Changing a nanobody against a putative Rhodobacterales antitoxin

The target was a putative toxin-antitoxin system antitoxin component from Rhodobacterales.

Target sequence: MLQPIPMTPAAPARPDLTPGESAAAARAVVNLFRLWGLDDAEARACLGGLPARTWARWKTGATGRIDRDLATRLSLFLGIHKALRGLFGTDSERVYGWMRRPNAAFGGRSALAMVTEGQMLDLYRLRHYLDAERAG

Starting nanobody, numbered sequentially along the chain: EVQLAESGGGLVEPGGSLRLSCAASGRISKIYLMGWGRQAPGKQRELVATITLGGYTNYVDSVKGRFTISRDNAKNTVYLQMNSLKPEDTAVYYCNAEVSDDIYNPSESWGQGTQVTVSS

Predicted structure:
Amino acid sequence: MLQPIPMTPAAPARPDLTPGESAAAARAVVNLFRLWGLDDAEARACLGGLPARTWARWKTGATGRIDRDLATRLSLFLGIHKALRGLFGTDSERVYGWMRRPNAAFGGRSALAMVTEGQMLDLYRLRHYLDAERAG
Amino acid sequence: EVQLAESGGGLVEPGGSLRLSCAASGRISKIYLMGWGRQAPGKQRELVATITLGGYTNYVDSVKGRFTISRDNAKNTVYLQMNSLKPEDTAVYYCNAEVSDDIYNPSESWGQGTQVTVSS
């Protein structure tokens, strides 16, 4: 049971991603992390400690099997990107650079520093934070 | 449809330095991410250093403290200053750019490569 009610109050239950959708999400996240400027260690940490061999294969486009927890992380990162696009539109410098900027809402840490600890809770917190910023 | 032209490779002794340059040309506006990869004989190409349009840099562990990436956004040019070179740095070094800002439709480009050889 991976429905952390305190972390995700707004979203209704959605169907699982198909294998094709999960593979496409992985490819998009590889590109997203590249544009965010992550090194391999940071990228793997964001994905909950993804094995180095698996990450290396993803970078070649060979994503293989993606379990539900990993697919959920991928979906959250794509949602974070979508929210940043909503905030900054076509200003790609701000869309991709925002994750590394120090932020008072995170105690002076960047959003990237927060999510690279690999905690699912931090992904939900970041997603919620960005949704609130778009509403304001 | 961006062209990447590397220069600055060569033969250098261990402990020496080289500075690589790569100019991007073509019908392009801004390139968010530029970088350098390298491929040693018999090995897969690896990204070595990247720099964002805003100047944020990343390096693989094996080159941290020895290599410095920089860019000149007005010229769409990226540089790699390589200091304290070691024989294991011997590789073809490739310029890399991500032209597209769409994560769902990437447009990654690689240059033709420049040889760096670190040998006594």
């Amino acid at each position: 049971m991976l429905q952390p009610i305190p972390m995700t109050p707004a979203a209704p239950a959605r169907p699982d991603l198909t294998p094709g959708e999960s593979a496409a999400a992985a490819r998009a996240v590889v590109n997203l992390f590249r544009l965010w400027g992550l090194d391999d260690a940071e990228a793997r940490a964001c994905l909950g400690g993804l094995p180095a061999r698996t990450w290396a294969r993803w970078k070649t486009g060979a994503t293989g099997r993606i379990d539900r927890d990993l697919a959920t992380r991928l979906s959250l990162f794509l949602g974070i990107h979508k929210a940043l696009r909503g905030l900054f539109g076509t200003d790609s410098e701000r869309v991709y650079g925002w994750m590394r900027r120090p932020n008072a809402a995170f105690g002076g840490r960047s959003a990237l520093a927060m999510v690279t600890e690999g905690q699912m809770l931090d992904l939900y917190r970041l997603r919620h934070y960005l949704d609130a910023e778009r509403a304001g | 449809e961006v062209q990447l032209a590397e220069s600055g490779g060569g033969l250098v002794e261990p402990g020496g330095s080289l500075r690589l340059s790569c100019a991007a040309s073509g019908r392009i506006s801004k390139i968010y991410l530029m970088g350098w990869g390298r491929q040693a004989p018999g090995k897969q190409r690896e990204l070595v250093a990247t720099i964002t349009l805003g100047g944020y840099t990343n390096y693989v562990d094996s080159v941290k403290g020895r290599f410095t990436i920089s860019r000149d956004n007005a010229k769409n040019t990226v540089y790699l200053q390589m200091n304290s070179l070691k024989p294991e740095d011997t590789a073809v070094y490739y310029c890399n750019a991500e032209v597209s800002d769409d994560i769902y439709n990437p447009s990654e480009s690689w240059g033709q490569g420049t040889q760096v050889t670190v040998s006594s």

All structures and binding effects described here were computed predictions, and none was measured.

1. The first change was Y to W at position 104, in the binder's CDR3, where the tyrosine rested against target A28. Engineered into the starting design, it was predicted to preserve binding. The larger indole kept A28 and also reached target A24 and L78. These nonpolar residues apparently had room for a bigger ring in this setting, but covering more of them brought no advantage. The starting sequence remained the working design.

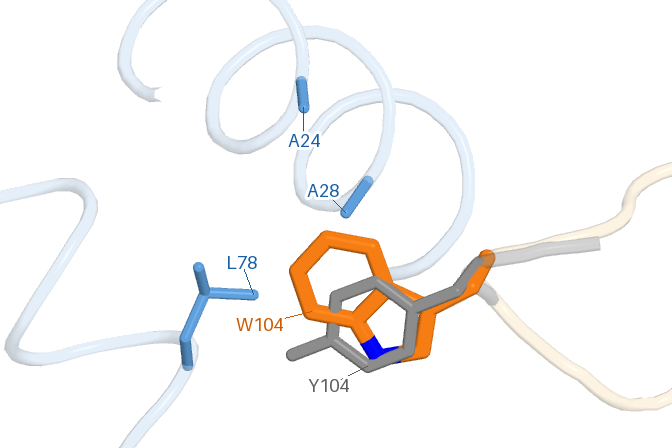
Y to W at position 104 near target A24, A28 and L78, with the old side chain in gray, the new one in orange and target residues in blue. Dashes in these pictures mark polar contacts in a single prediction; the description keeps to bonds found in a majority of the models.

2. Next came T to I at position 52 in CDR2, where the threonine only grazed target L35. With this change, the binder was predicted to hold the target much less firmly. The isoleucine lay against G37 in a target loop, and binder Y32 lost touch with target E93. A bulkier side chain without a hydroxyl may have fitted poorly beside that loop's backbone, although the contacts did not fully explain so large a drop. T52 stayed.

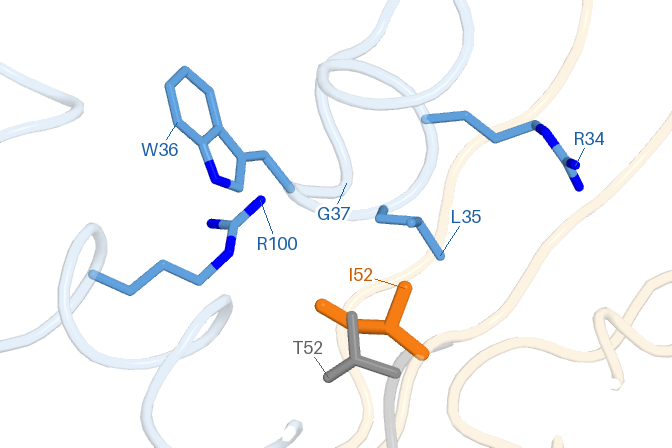
T to I at position 52, with target R34, L35, W36, G37 and R100.

3. The neighboring CDR2 residue, which lay against target E93, was changed from L to F at position 53. This yielded a binder expected to grip the target about as firmly as the working design. The phenylalanine made only glancing contact with E93, which suggested that close packing between these two positions mattered little. The leucine was retained.

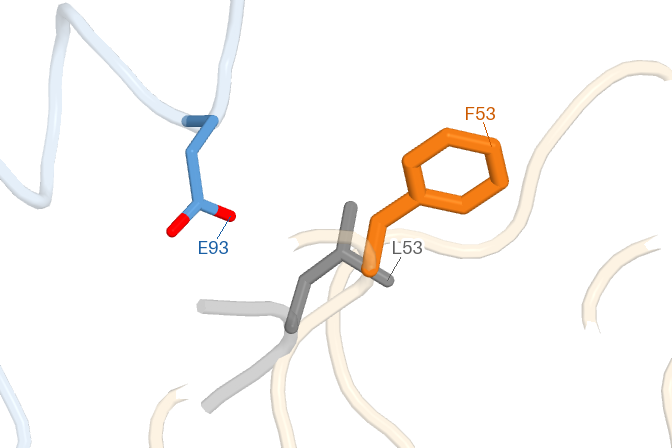
L to F at position 53, beside target E93.

4. This variant had Y to F at position 56, a CDR2 residue whose side chain leaned on target R100. Here the change kept predicted binding steady. The phenylalanine leaned on R100 too. Aromatic rings often sit well against arginine's flat, positively charged end, so the ring was probably the useful part and the hydroxyl dispensable. The working design kept Y56.

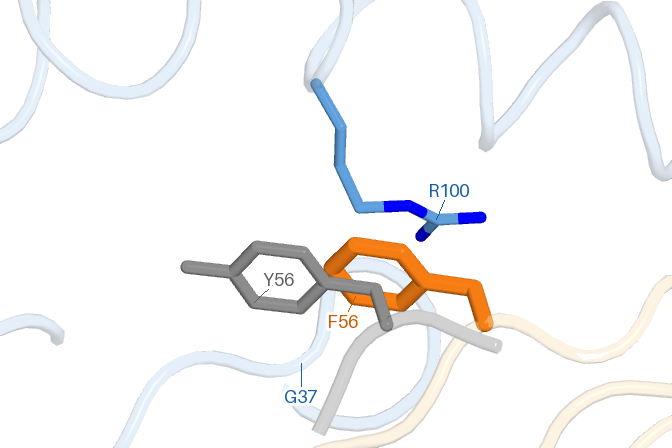
Y to F at position 56, with target G37 and R100.

5. The change was N to D at position 58 in CDR2. The asparagine hydrogen-bonded to the backbone of target G37 and sat against D39. Introduced into the working design, the aspartate loosened modelled binding. The hydrogen bond and the D39 contact both disappeared, leaving only a faint touch on G37. A likely cause was the new negative charge, which would be unwelcome next to D39 and the loop's carbonyl oxygens. The variant was dropped.

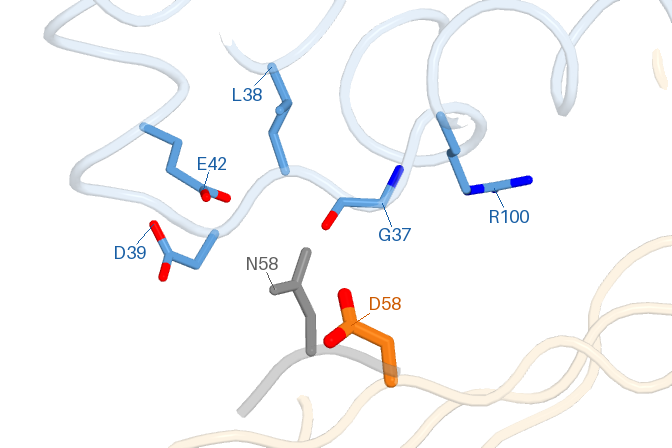
N to D at position 58, with target G37, L38, D39, E42 and R100.

6. In CDR1, L to E at position 33 replaced a leucine that nestled against R34 and L35 on a target helix. With glutamate there, the binder was predicted to hold the target far less firmly. No reliable bound arrangement emerged, so there were no new contacts to interpret. A nearby arginine might seem to invite an acid, but the leucine had probably been covering nonpolar surface on L35 and the stem of R34, where burying a charge would be costly. L33 was kept.

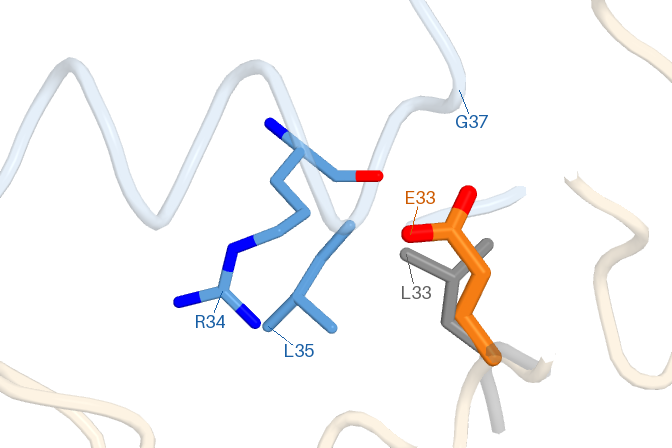
L to E at position 33, overlaid on the working design's pose, with target R34, L35 and G37.

7. Back in CDR3, Y to F at position 104 removed the hydroxyl from the ring that touched target A28. The resulting binder was computed to grip about as firmly as the working design. The phenylalanine contacted both A28 and L78. All three aromatic residues had now performed alike on this background, suggesting that a ring was enough for this nonpolar patch. The tyrosine stayed.

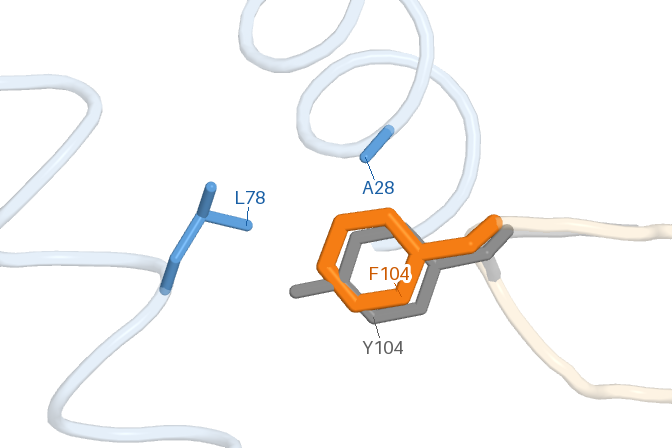
Y to F at position 104, with target A28 and L78.

8. The next change was N to A at position 58, replacing the asparagine that bonded to the target's G37 backbone and touched D39. Here the change raised predicted binding. The alanine kept the D39 contact without the hydrogen bond, while binder Y32 came away from target L35, E93 and Y96. A gain alongside lost contacts was not easily explained, but a small neutral side chain may have let CDR2 settle more comfortably against the loop. It also suggested that aspartate had suffered more from its charge than from the missing hydrogen bond. This variant became the working design.

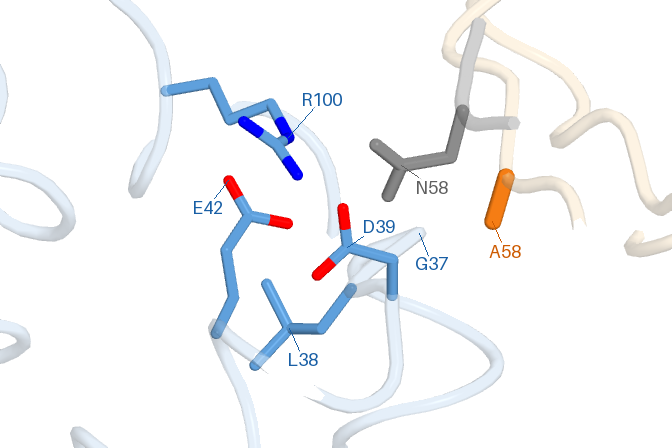
N to A at position 58, with target G37, L38, D39, E42 and R100.

9. On that background, Y to Q at position 56 replaced the ring lying against target R100. Built into the working design, the glutamine was predicted to loosen binding. It still touched R100, and the contact with target Y96 passed from binder I103 to D101. Since phenylalanine had been tolerated, the likely problem was that a flexible amide could not match a broad aromatic face against arginine. Y56 was retained.

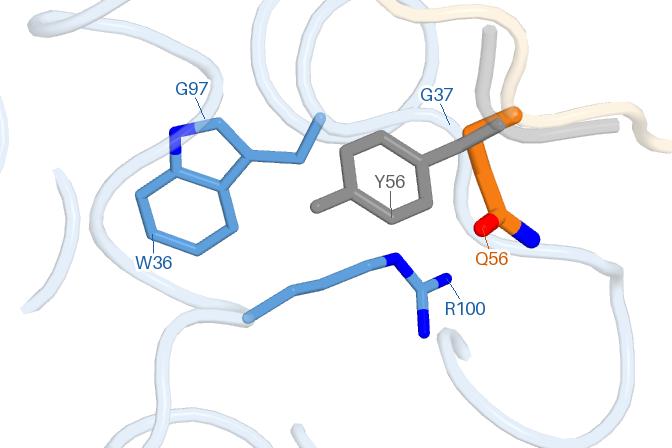
Y to Q at position 56, with target W36, G37, G97 and R100.

10. The change was G to L at position 54 in CDR2, where the glycine hardly reached target E93. With leucine, the binder was predicted to hold the target more firmly. The new side chain packed against E93, and binder L53 now contacted target S92. In CDR3, D101 lost its hydrogen bond to S92 and took over the Y96 contact from I103. The leucine probably filled empty space along this target helix, where even glutamate offers nonpolar carbons to rest on, though the neighboring adjustments may have contributed. The working design now carried both L54 and A58.

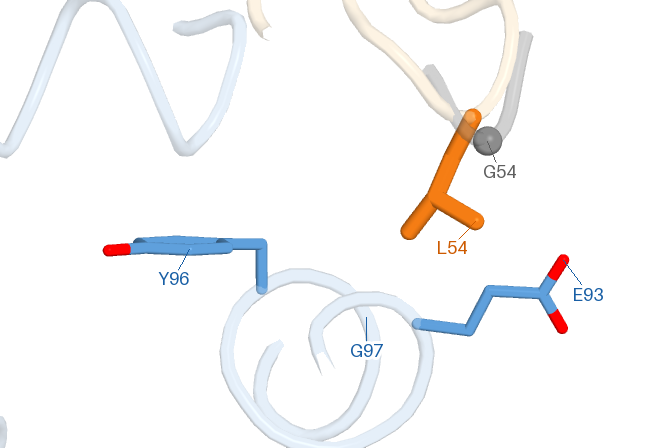
G to L at position 54, with target E93, Y96 and G97.

11. This variant had V to L at position 99, a CDR3 residue with no consistent target contact. It yielded a binder expected to grip far less firmly than the working design, and no dependable pose was found. Direct contacts could not account for this. Valine branches close to the backbone and favors extended conformations, so it may have helped shape the loop that presented D101 and I103. V99 stayed.

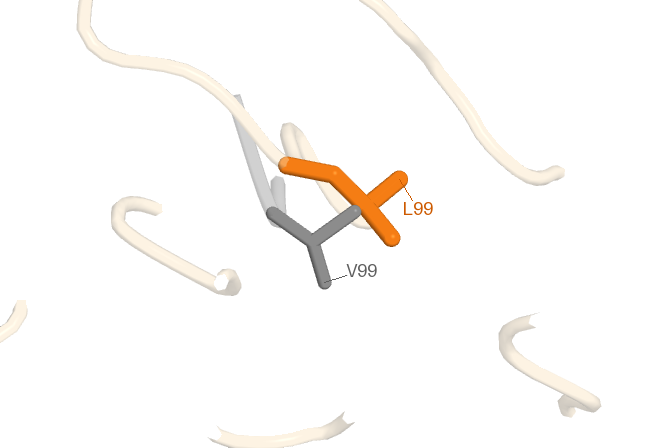
V to L at position 99, with no target residue close enough to be drawn.

12. Next was E to D at position 98 in CDR3. The glutamate had formed a salt bridge with target R34 in the starting design, but in the working design it only brushed R34 and L35. Here the change sharply lowered predicted binding, and the complex could not be modelled with confidence. Aspartate kept the charge while holding it one carbon closer to the backbone. With so little direct contact at stake, a disturbance at the base of CDR3 was one plausible explanation. The glutamate was kept.

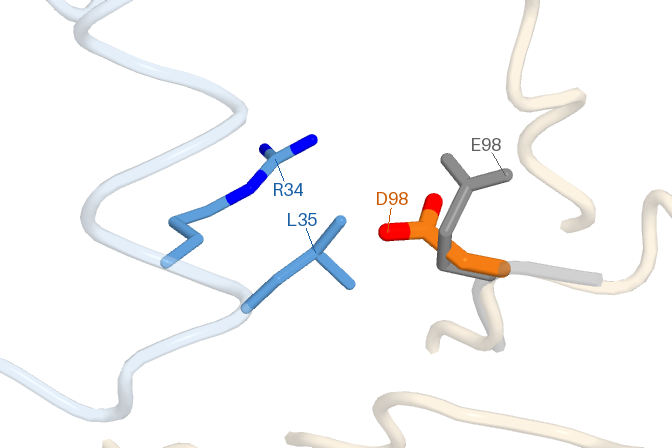
E to D at position 98, overlaid on the working design's pose, with target R34 and L35.

13. The change was Y to L at position 56, again replacing the ring against target R100. Engineered into the working design, it greatly loosened modelled binding. The binder shifted to a different pose, the leucine found no lasting contact, and binder L53 left target S92. Taken with the phenylalanine and glutamine variants, this suggested that R100 needed a flat aromatic partner and that hydrophobicity alone was insufficient. The variant was discarded.

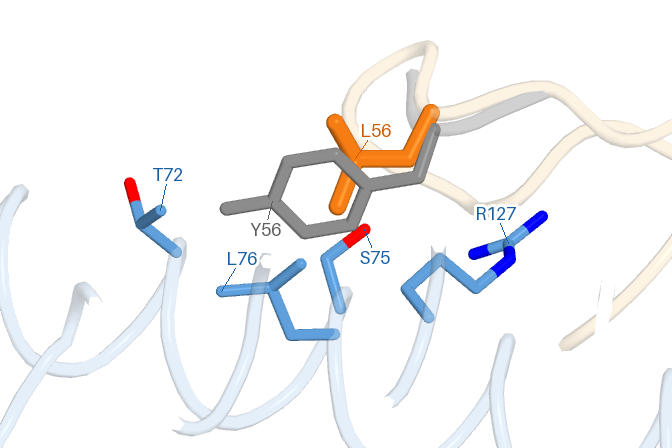
Y to L at position 56, with the working design overlaid on the variant's pose and target T72, S75, L76 and R127 drawn.

14. In CDR2, L to K at position 53 replaced the leucine that now sat against target S92. With lysine, the binder was predicted to hold the target much less firmly, and its placement became uncertain. Any attraction to nearby target E93 evidently did not compensate. Phenylalanine had been acceptable on the earlier background, so this position probably preferred nonpolar bulk to a long, charged side chain. L53 remained.

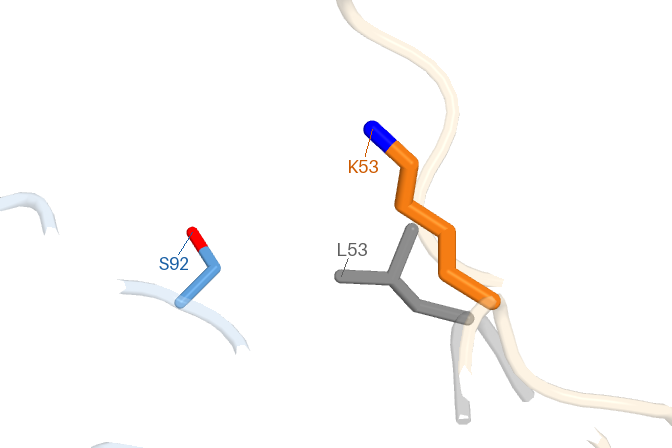
L to K at position 53, overlaid on the working design's pose, with target S92.

15. This variant had N to S at position 105, a CDR3 residue that did not regularly touch the target. The resulting binder was computed to grip far less firmly than the working design, with no trustworthy pose. The interface contacts offered no explanation. Asparagine often stabilizes turns by hydrogen-bonding to nearby backbone, and it may have done so here, between the contacting residues Y104 and P106. N105 was retained.

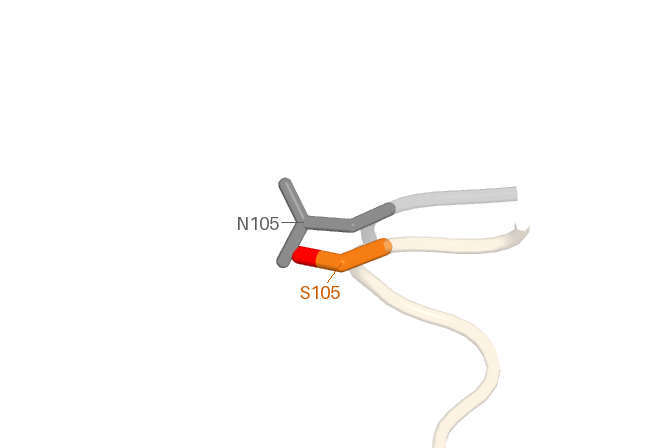
N to S at position 105, with no target residue close enough to be drawn.

16. The change from Y to W at position 104 was repeated on the working design with L54 and A58, where the tyrosine touched both target A28 and L78. Here it lowered predicted binding drastically, and no convincing complex emerged. The same change had been neutral in variant 1. One possibility was that the CDR2 changes had subtly reseated the binder and left less room for an indole, but no contacts were available to confirm it. Y104 stayed.

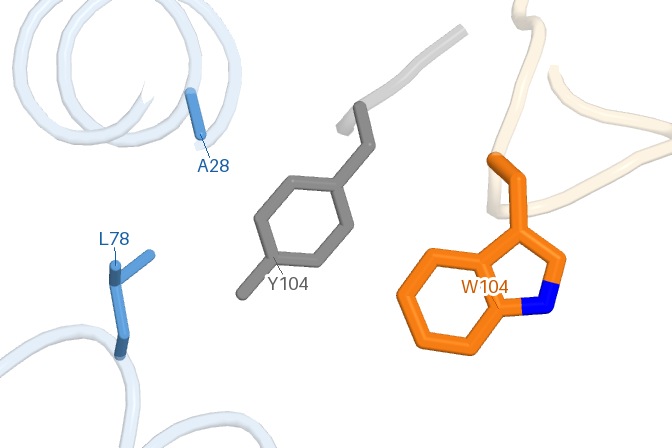
Y to W at position 104, overlaid on the working design's pose, with target A28 and L78.

The best design overall was variant 10, combining N to A at position 58 with G to L at position 54. It was predicted to bind far better than the starting nanobody, with a confidently modelled interface.

Final sequence: EVQLAESGGGLVEPGGSLRLSCAASGRISKIYLMGWGRQAPGKQRELVATITLLGYTAYVDSVKGRFTISRDNAKNTVYLQMNSLKPEDTAVYYCNAEVSDDIYNPSESWGQGTQVTVSS

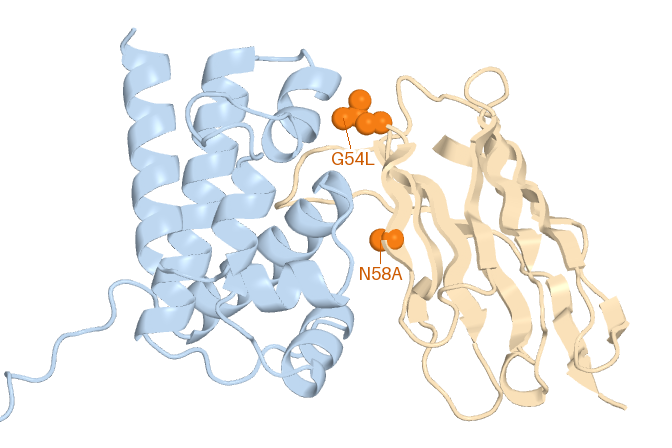
The whole final complex, with the target in pale blue, the binder in pale orange and the side chains that differ from the start as orange spheres.

For this target, the predictions favored nonpolar side chains at binder positions 33, 53 and 54, against target R34, S92 and E93 respectively. They also favored an aromatic ring at 56 against R100, and a small neutral residue at 58 beside D39.

CDR3 supplied much of the remaining interface. Binder I103 packed against target A28, N31, L32 and H81 and made a backbone hydrogen bond to N31, which P106 also touched, while Y104 covered A28 and L78. D101 formed a salt bridge with target R85 and backbone-mediated hydrogen bonds to R85 and Y96. Two further salt bridges joined binder E108 to target R34 and framework K64 to target D39. Apart from Y104, these residues were never varied, so their importance was inferred from contacts alone.

The predictions argued against an acid at 33 or 58, lysine at 53, isoleucine at 52, and losing the ring at 56. They also favored leaving E98, V99 and N105 alone, since even conservative changes at these positions were costly despite little or no target contact. Tryptophan at 104 was disfavored once L54 and A58 were present, so a change tolerated on one background needed checking again on the next.